# Substitutions in a minibinder against S-adenosylmethionine decarboxylase

The target is S-adenosylmethionine decarboxylase from Planctomycetota.

Target sequence: MPNFHQHLIFNGVVSNVPASAEDCRRWLDALVPKIHMETLVPARAVYCDDPGNEGVTGVVVISTSHAAFHYWEPKSENPNRLSFCLYSCAPFDPQVVIDHIDEFWSIQDCRWKLFDRGWDVLDVTPQLELATAM

Starting binder: GSISKLSAEEMFEKQMKMSSKFLEEIEEEVEKNGGNEDGRIFFIAAQIALFEHALFDYIFEKEEEEEEAESN

In silico complex, binder last:
Amino acid sequence: MPNFHQHLIFNGVVSNVPASAEDCRRWLDALVPKIHMETLVPARAVYCDDPGNEGVTGVVVISTSHAAFHYWEPKSENPNRLSFCLYSCAPFDPQVVIDHIDEFWSIQDCRWKLFDRGWDVLDVTPQLELATAM
Amino acid sequence: GSISKLSAEEMFEKQMKMSSKFLEEIEEEVEKNGGNEDGRIFFIAAQIALFEHALFDYIFEKEEEEEEAESN
């Protein structure tokens, strides 16, 4: 049976400004059942109030994986950016993940890559095999 | 099209600072509560997740910068 080692990397510009870190936390927790996985430790999200770097960071630990994000608020030096990753040793549908992001964040533009780090491959660096998604 | 106006190094620095703020808050919660098991597990796992995220995101941003430089 092949082992899957999928790693999704997403970077986008988003138009929705979350009302709180708690809303982001709930959004992140809600991803887990959509990709048919189980939360190992519930998500946490923390607001960063550092001048120029204002935003939210969140992490969720999943039984087979983890996900993390950084969001920068409009007033920061990196406005409206969302950086997100999901790593899992179980397969997931990247379209489900991108749709979950869009439903909450309202993607205006993005780029993402999906790395497949299968057991027979030790080097996962051919970046150009991944398409930029809408 | 480019979605970032910051260099890969600037993005990495901002991510690491934001991650540090996150990890400081989690660590403080664990210390205040006498170090419960779920909090300690989460703290370790979050470090792994955030540092891995920063590494792959840096690689991604660096490759994009090189592509844009070649186009100019």

All structures and binding changes here are computed predictions, not measurements.

## Mutant 1

With M11→Y and E67→S, the binder is predicted to bind about as well as the baseline, the starting design. Tyrosine keeps methionine's packing against target W72 and adds hydrogen bonds to target N11, R81 and S83. Position 67 makes no lasting contact, and binder E63 loses its salt bridge to target K113. Extra hydrogen bonds need not help, since they replace bonds to water.

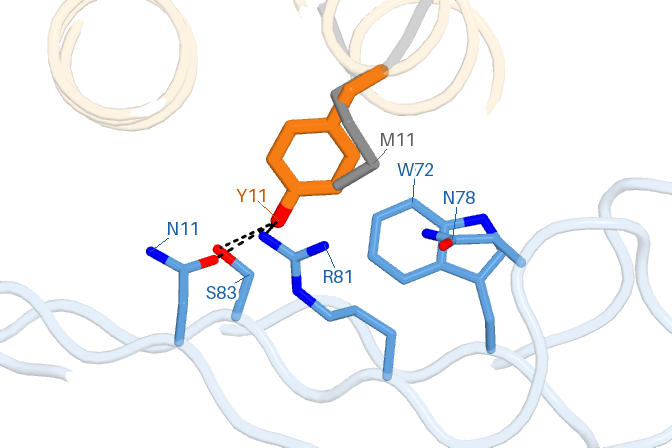
M11→Y near target N11, W72, R81 and S83, with the old side chain gray, the new one orange and target residues blue. Dashes in these pictures mark polar contacts in a single prediction; only those that persist from model to model count as bonds in the text.

## Mutant 2

Per the model, K14→N, M18→F and F22→M probably impair recognition severely. In the baseline's first helix, K14 pairs with target E77, M18 nestles among target C48, T57, H70 and W72, and F22 covers the target strands around V46 and V59. The mutant has no reliable placement, so lost charge, crowding at 18 and the missing ring at 22 all remain possible causes.

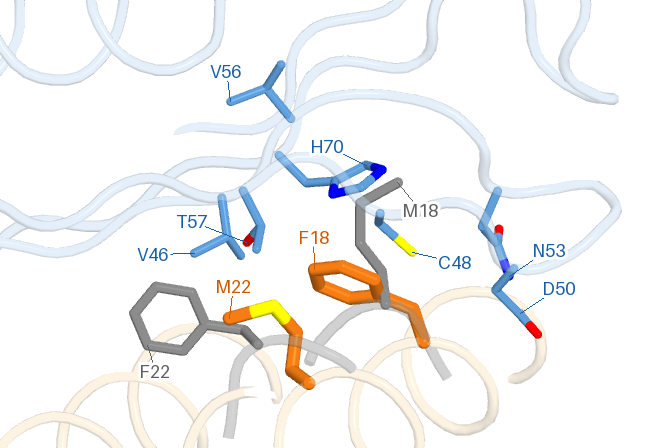
M18→F and F22→M with target V46, C48, T57 and H70.

## Mutant 3

My guess is that Q15→L, I26→W and F42→Y weaken binding greatly. Originally, Q15 lies against target H70 and W72, I26 against target R44, and F42 against target V41, R44, V59 and V61. The model cannot settle on a bound position. A bulky indole or a hydroxyl among valines could be costly, but neither is tested alone.

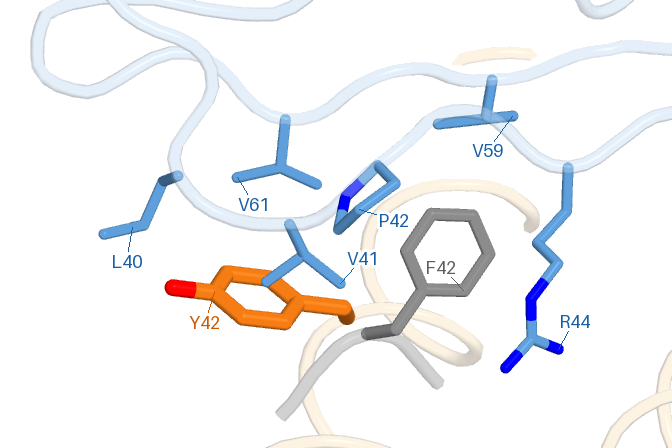
F42→Y, overlaid on the baseline's pose, near target V41, R44, V59 and V61.

## Mutant 4

Under I3→L and G39→L, predicted binding improves. In the N-terminal loop, L3 keeps contact with target N11 and D109, trading target R111 and a backbone hydrogen bond to R81 for G12 and C110. L39 only grazes target R44, but leucine favors helices far more than glycine and may steady the second helix. Either could be responsible, and both enter the baseline.

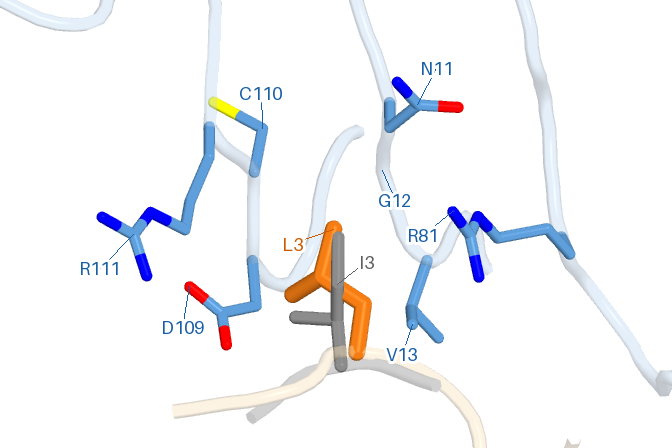
I3→L beside target N11, G12, D109 and C110.

## Mutant 5

The F51→R, F56→Y and I59→L mutant is expected to match the baseline, which stays unchanged. Positions 51 and 59 have no persistent target contact. Tyrosine at 56 still rests on target H7 and I9, hydrogen-bonding to target R117 but losing V121. This site appears to accept a hydroxyl without rewarding it.

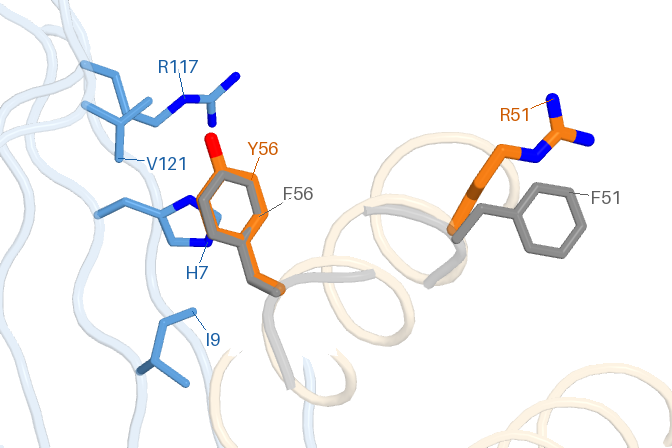
F56→Y and F51→R, with target H7, I9, R117 and V121.

## Mutant 6

According to the model, L6→I, F56→W and E63→M probably leave recognition intact. I6 touches target N78 as leucine did, and tryptophan retains all of phenylalanine's partners, suggesting room for a larger ring. M63 gives up the salt bridge to target K113, which seems dispensable.

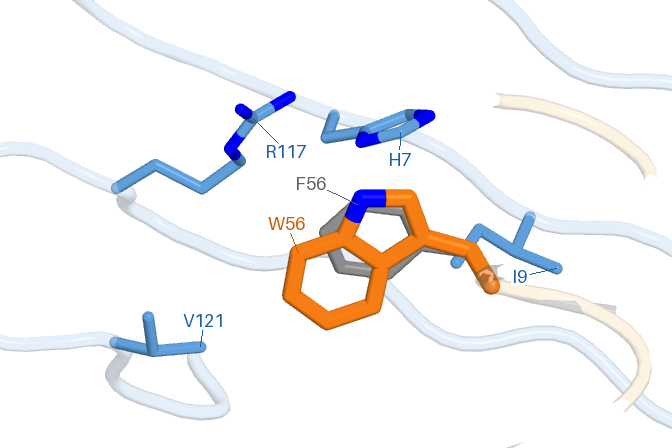
F56→W against target H7, I9, R117 and V121.

## Mutant 7

I expect F42→L and E61→L to leave binding essentially unchanged. The smaller L42 holds target R44 and V59 but no longer reaches V41 or V61. L61 forfeits a salt bridge to target R81 and just brushes N11. New contacts elsewhere, including binder I41 with target V41, may compensate.

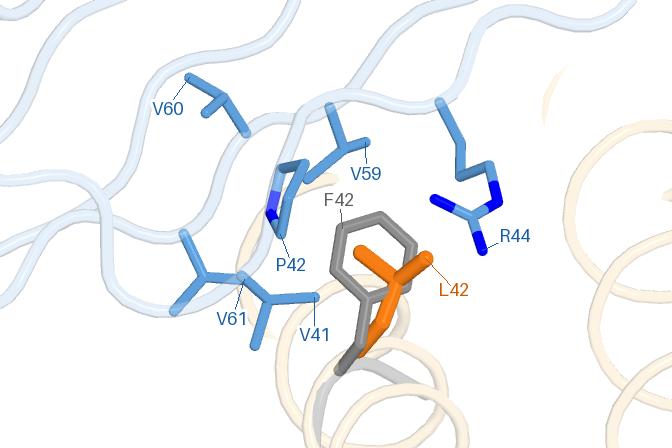
F42→L among target V41, R44, V59 and V61.

## Mutant 8

With E52→D and E64→L, modelled binding is preserved. The shorter aspartate keeps the salt bridge to target R117 but loses packing on target H7 and a hydrogen bond to H66. L64 lies along target R111 without pairing with its charge. At 52, the charge may matter more than the reach.

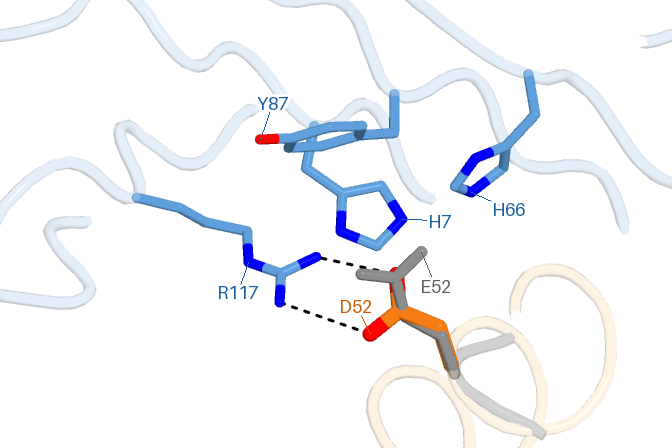
E52→D near target H7, H66 and R117.

## Mutant 9

The M18→S, E25→V and F56→Y mutant is computed to bind about as well as the baseline. Serine replaces methionine's broad packing with a hydrogen bond to target N53. V25 still meets target V46, and Y56 now reaches target F115. The contacts do not clearly explain why losing so much at 18 costs so little.

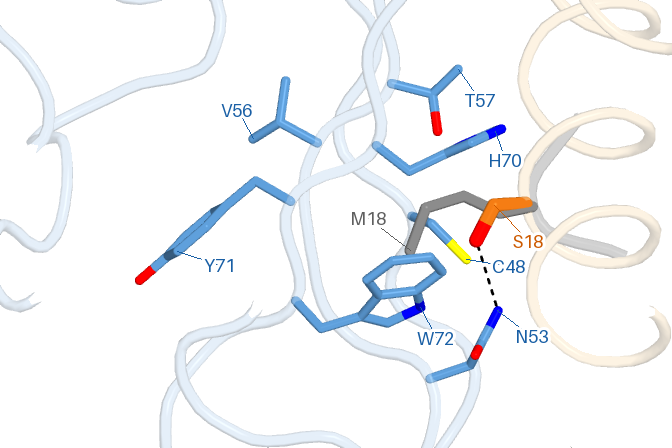
M18→S near target C48, N53, T57, H70 and W72.

## Mutant 10

In the model, K21→A and F42→I probably impair recognition, so neither is kept. Alanine still touches target C48 but cannot form lysine's salt bridge to D50. I42 retains phenylalanine's partners, while binder A45 loses target V61. The missing charge may be the cause, or isoleucine's branching near the backbone may suit this helix less than the leucine tolerated earlier.

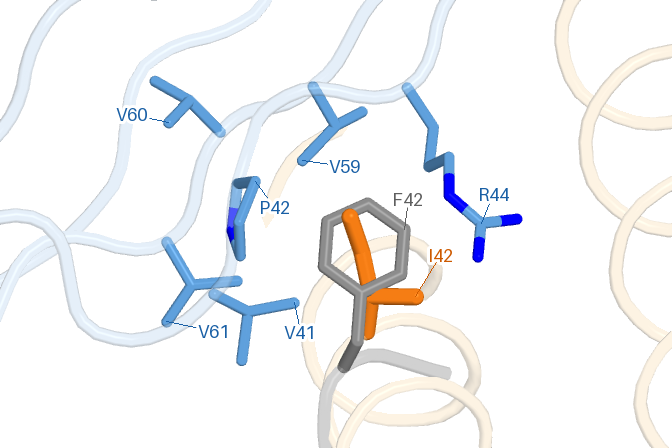
F42→I among target V41, R44, V59 and V61.

## Mutant 11

My prediction is that L55→V, I59→L and F60→L strengthen binding, and all three join the baseline. Positions 55 and 59 make no sustained target contact. L60 keeps target I9 and exchanges target R111, W112 and K113 for F115, while binder Q15 gains a hydrogen bond to target S83. Leucine may fit this hydrophobic patch better, although indirect effects from the other two substitutions remain possible.

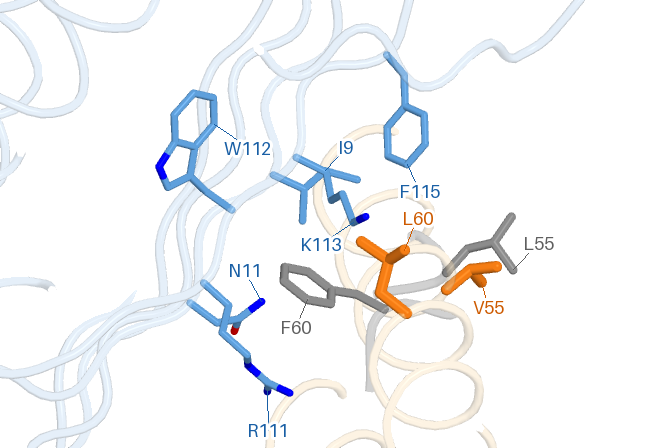
F60→L and L55→V, with target I9, R111, K113 and F115.

## Mutant 12

Under S19→G, I41→L and F56→Y, computed binding holds at the new baseline's level. Glycine loses serine's hydrogen bond to target H70, apparently an expendable one. L41 skims target L40, and Y56 adds target F115 to H7 and I9 without evident benefit.

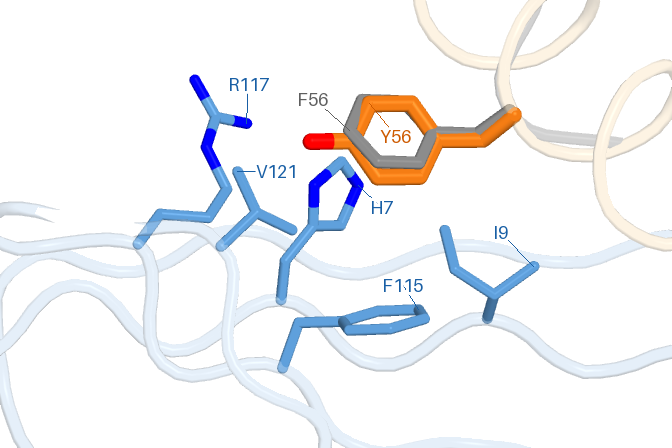
F56→Y beside target H7, I9 and F115.

## Mutant 13

Combining L6→I, F42→L and F56→Y gives a binder predicted to be on a par with the baseline. I6 stays on target N78, L42 again withdraws from target V41 and V61, and Y56 reaches target F115. Each appeared in an earlier neutral mutant, and together they remain neutral.

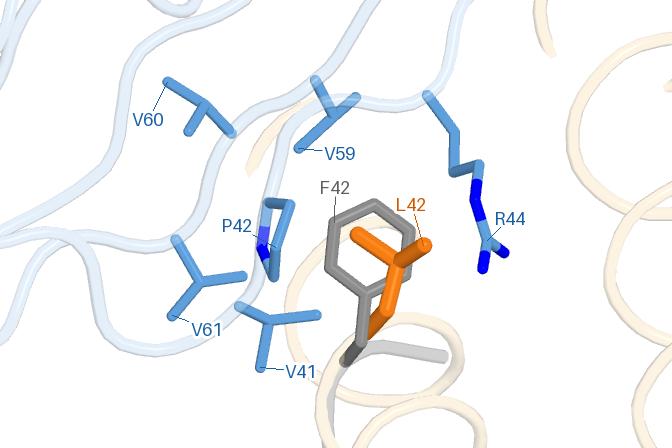
F42→L near target V41, R44, V59 and V61.

## Mutant 14

Per the model, S2→E, D38→E and A45→T probably preserve recognition. E2 loses a faint contact with target R111 despite its complementary charge. The larger E38 and T45 turn glancing contacts into packing against target V41 and V61, respectively. Polar side chains may gain little from these nonpolar partners.

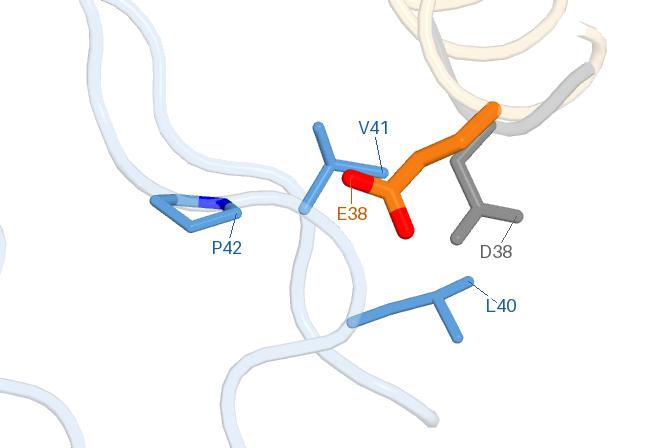
D38→E beside target L40, V41 and P42.

## Mutant 15

I expect L6→Y, A46→F and E52→Q to weaken binding, leaving the baseline in place. Y6 adds a hydrogen bond to the backbone of target E77. Where alanine touched only target V59, F46 also meets V41, R44 and V61, the surface binder F42 uses. Q52 keeps target H7 and H66 but loses the R117 salt bridge. Crowding and lost charge are both plausible causes.

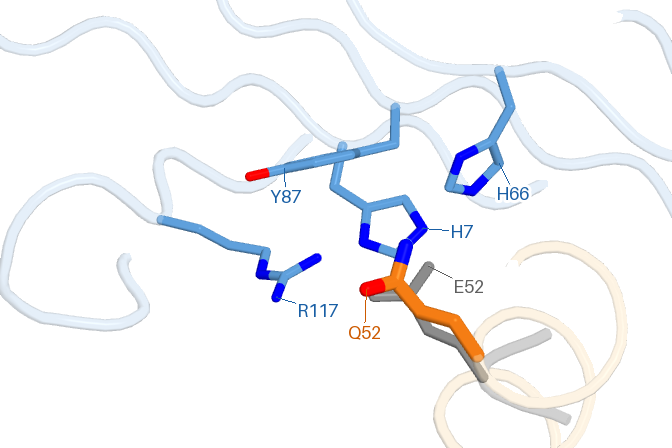
E52→Q near target H7, H66 and R117.

## Mutant 16

With Q15→I, M18→H and L60→M, predicted binding is maintained. I15 keeps its packing on target H70 and W72 but loses the hydrogen bond to S83. H18 occupies methionine's site and hydrogen-bonds to target T57, H70, W72 and the N53 backbone, suggesting that polar groups can be satisfied there. M60 keeps target I9, trading F115 for R111 and W112.

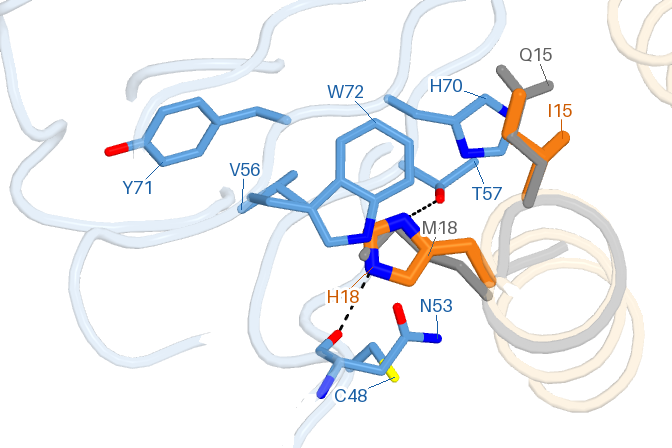
M18→H and Q15→I with target N53, T57, H70 and W72.

## Mutant 17

The M11→L, A46→Y and L50→F mutant is modelled as a worse binder than the baseline and is set aside. L11 keeps target W72 but loses N78. Y46 spreads from target V59 onto R44 and V61, and F50 adds target A68 and H70. Meanwhile, binder S19, F22 and F42 each lose a contact, so the added rings may be displacing their neighbors.

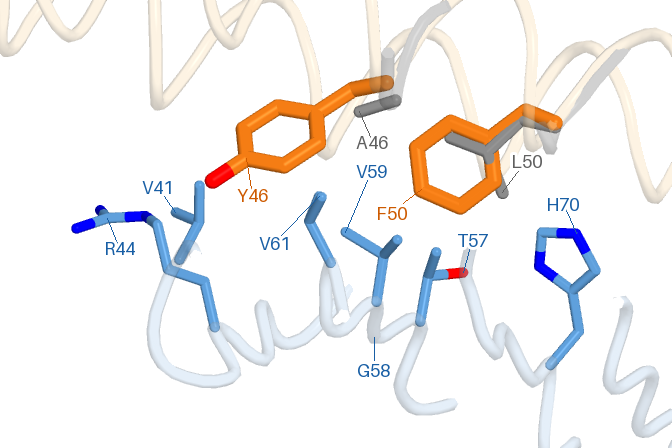
L50→F and A46→Y against target R44, T57, V59, V61 and H70.

## Mutant 18

The model suggests that S4→M and L6→I leave recognition intact. Methionine gives up serine's hydrogen bond to target N78 and only skirts P79 and R81, while I6 stays against target N78. This stretch of the binder's loop seems tolerant.

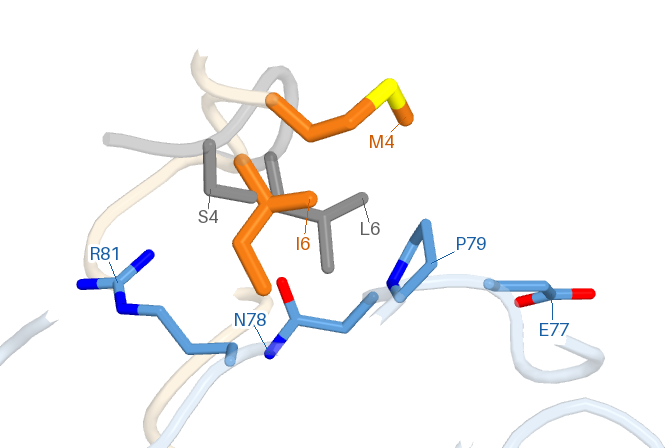
S4→M and L6→I near target N78, P79 and R81.

## Mutant 19

My guess is that E61→L and E64→L leave binding unchanged. Both glutamates form salt bridges to target R111 in the baseline. L61 instead rests on target N11, and L64 scarcely reaches R111. These charge pairs near the helix end may be too exposed to water to contribute much.

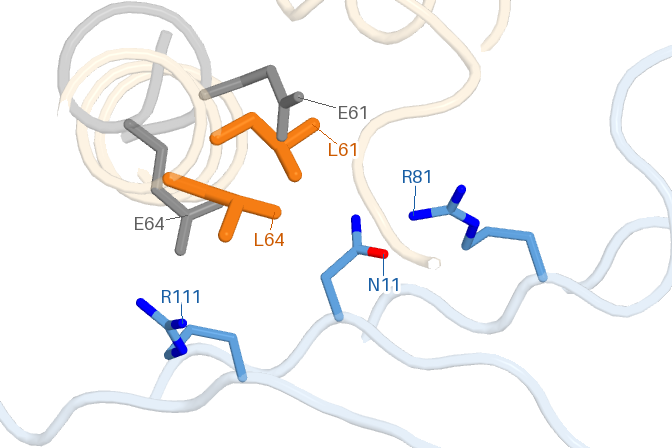
E61→L and E64→L near target N11, R81 and R111.

## What the predictions favor

The best design is mutant 11, which carries I3→L, G39→L, L55→V, I59→L and F60→L and is predicted to bind better than the start.

Final binder: GSLSKLSAEEMFEKQMKMSSKFLEEIEEEVEKNGGNEDLRIFFIAAQIALFEHAVFDYLLEKEEEEEEAESN

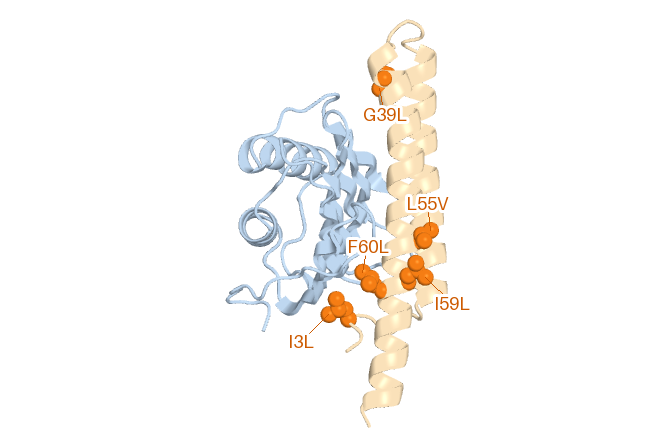
The final complex, with the target pale blue, the binder pale orange and side chains that differ from the start as orange spheres.

The predictions favor hydrophobic coverage of the target's strands. Binder F22, F42, A46 and L50 surround target V59, while an aromatic at 56 and leucine at 60 cover target I9. Leucines at 3, 39 and 60 belong to the improved combinations, though none is tested alone.

Position 42 accepts phenylalanine or leucine, and 18 takes methionine, serine or histidine. Position 52 is best left acidic for target R117, and keeping K21 is prudent. Binder H53 and D57, which hydrogen-bond to target S83, are never varied. The salt bridges from 61, 63 and 64 appear optional.

The predictions argue against aromatics at 46, present in two weaker mutants, and most strongly against the combined changes at 14, 18 and 22 or at 15, 26 and 42. On this target, added contacts alone are a poor guide to predicted binding.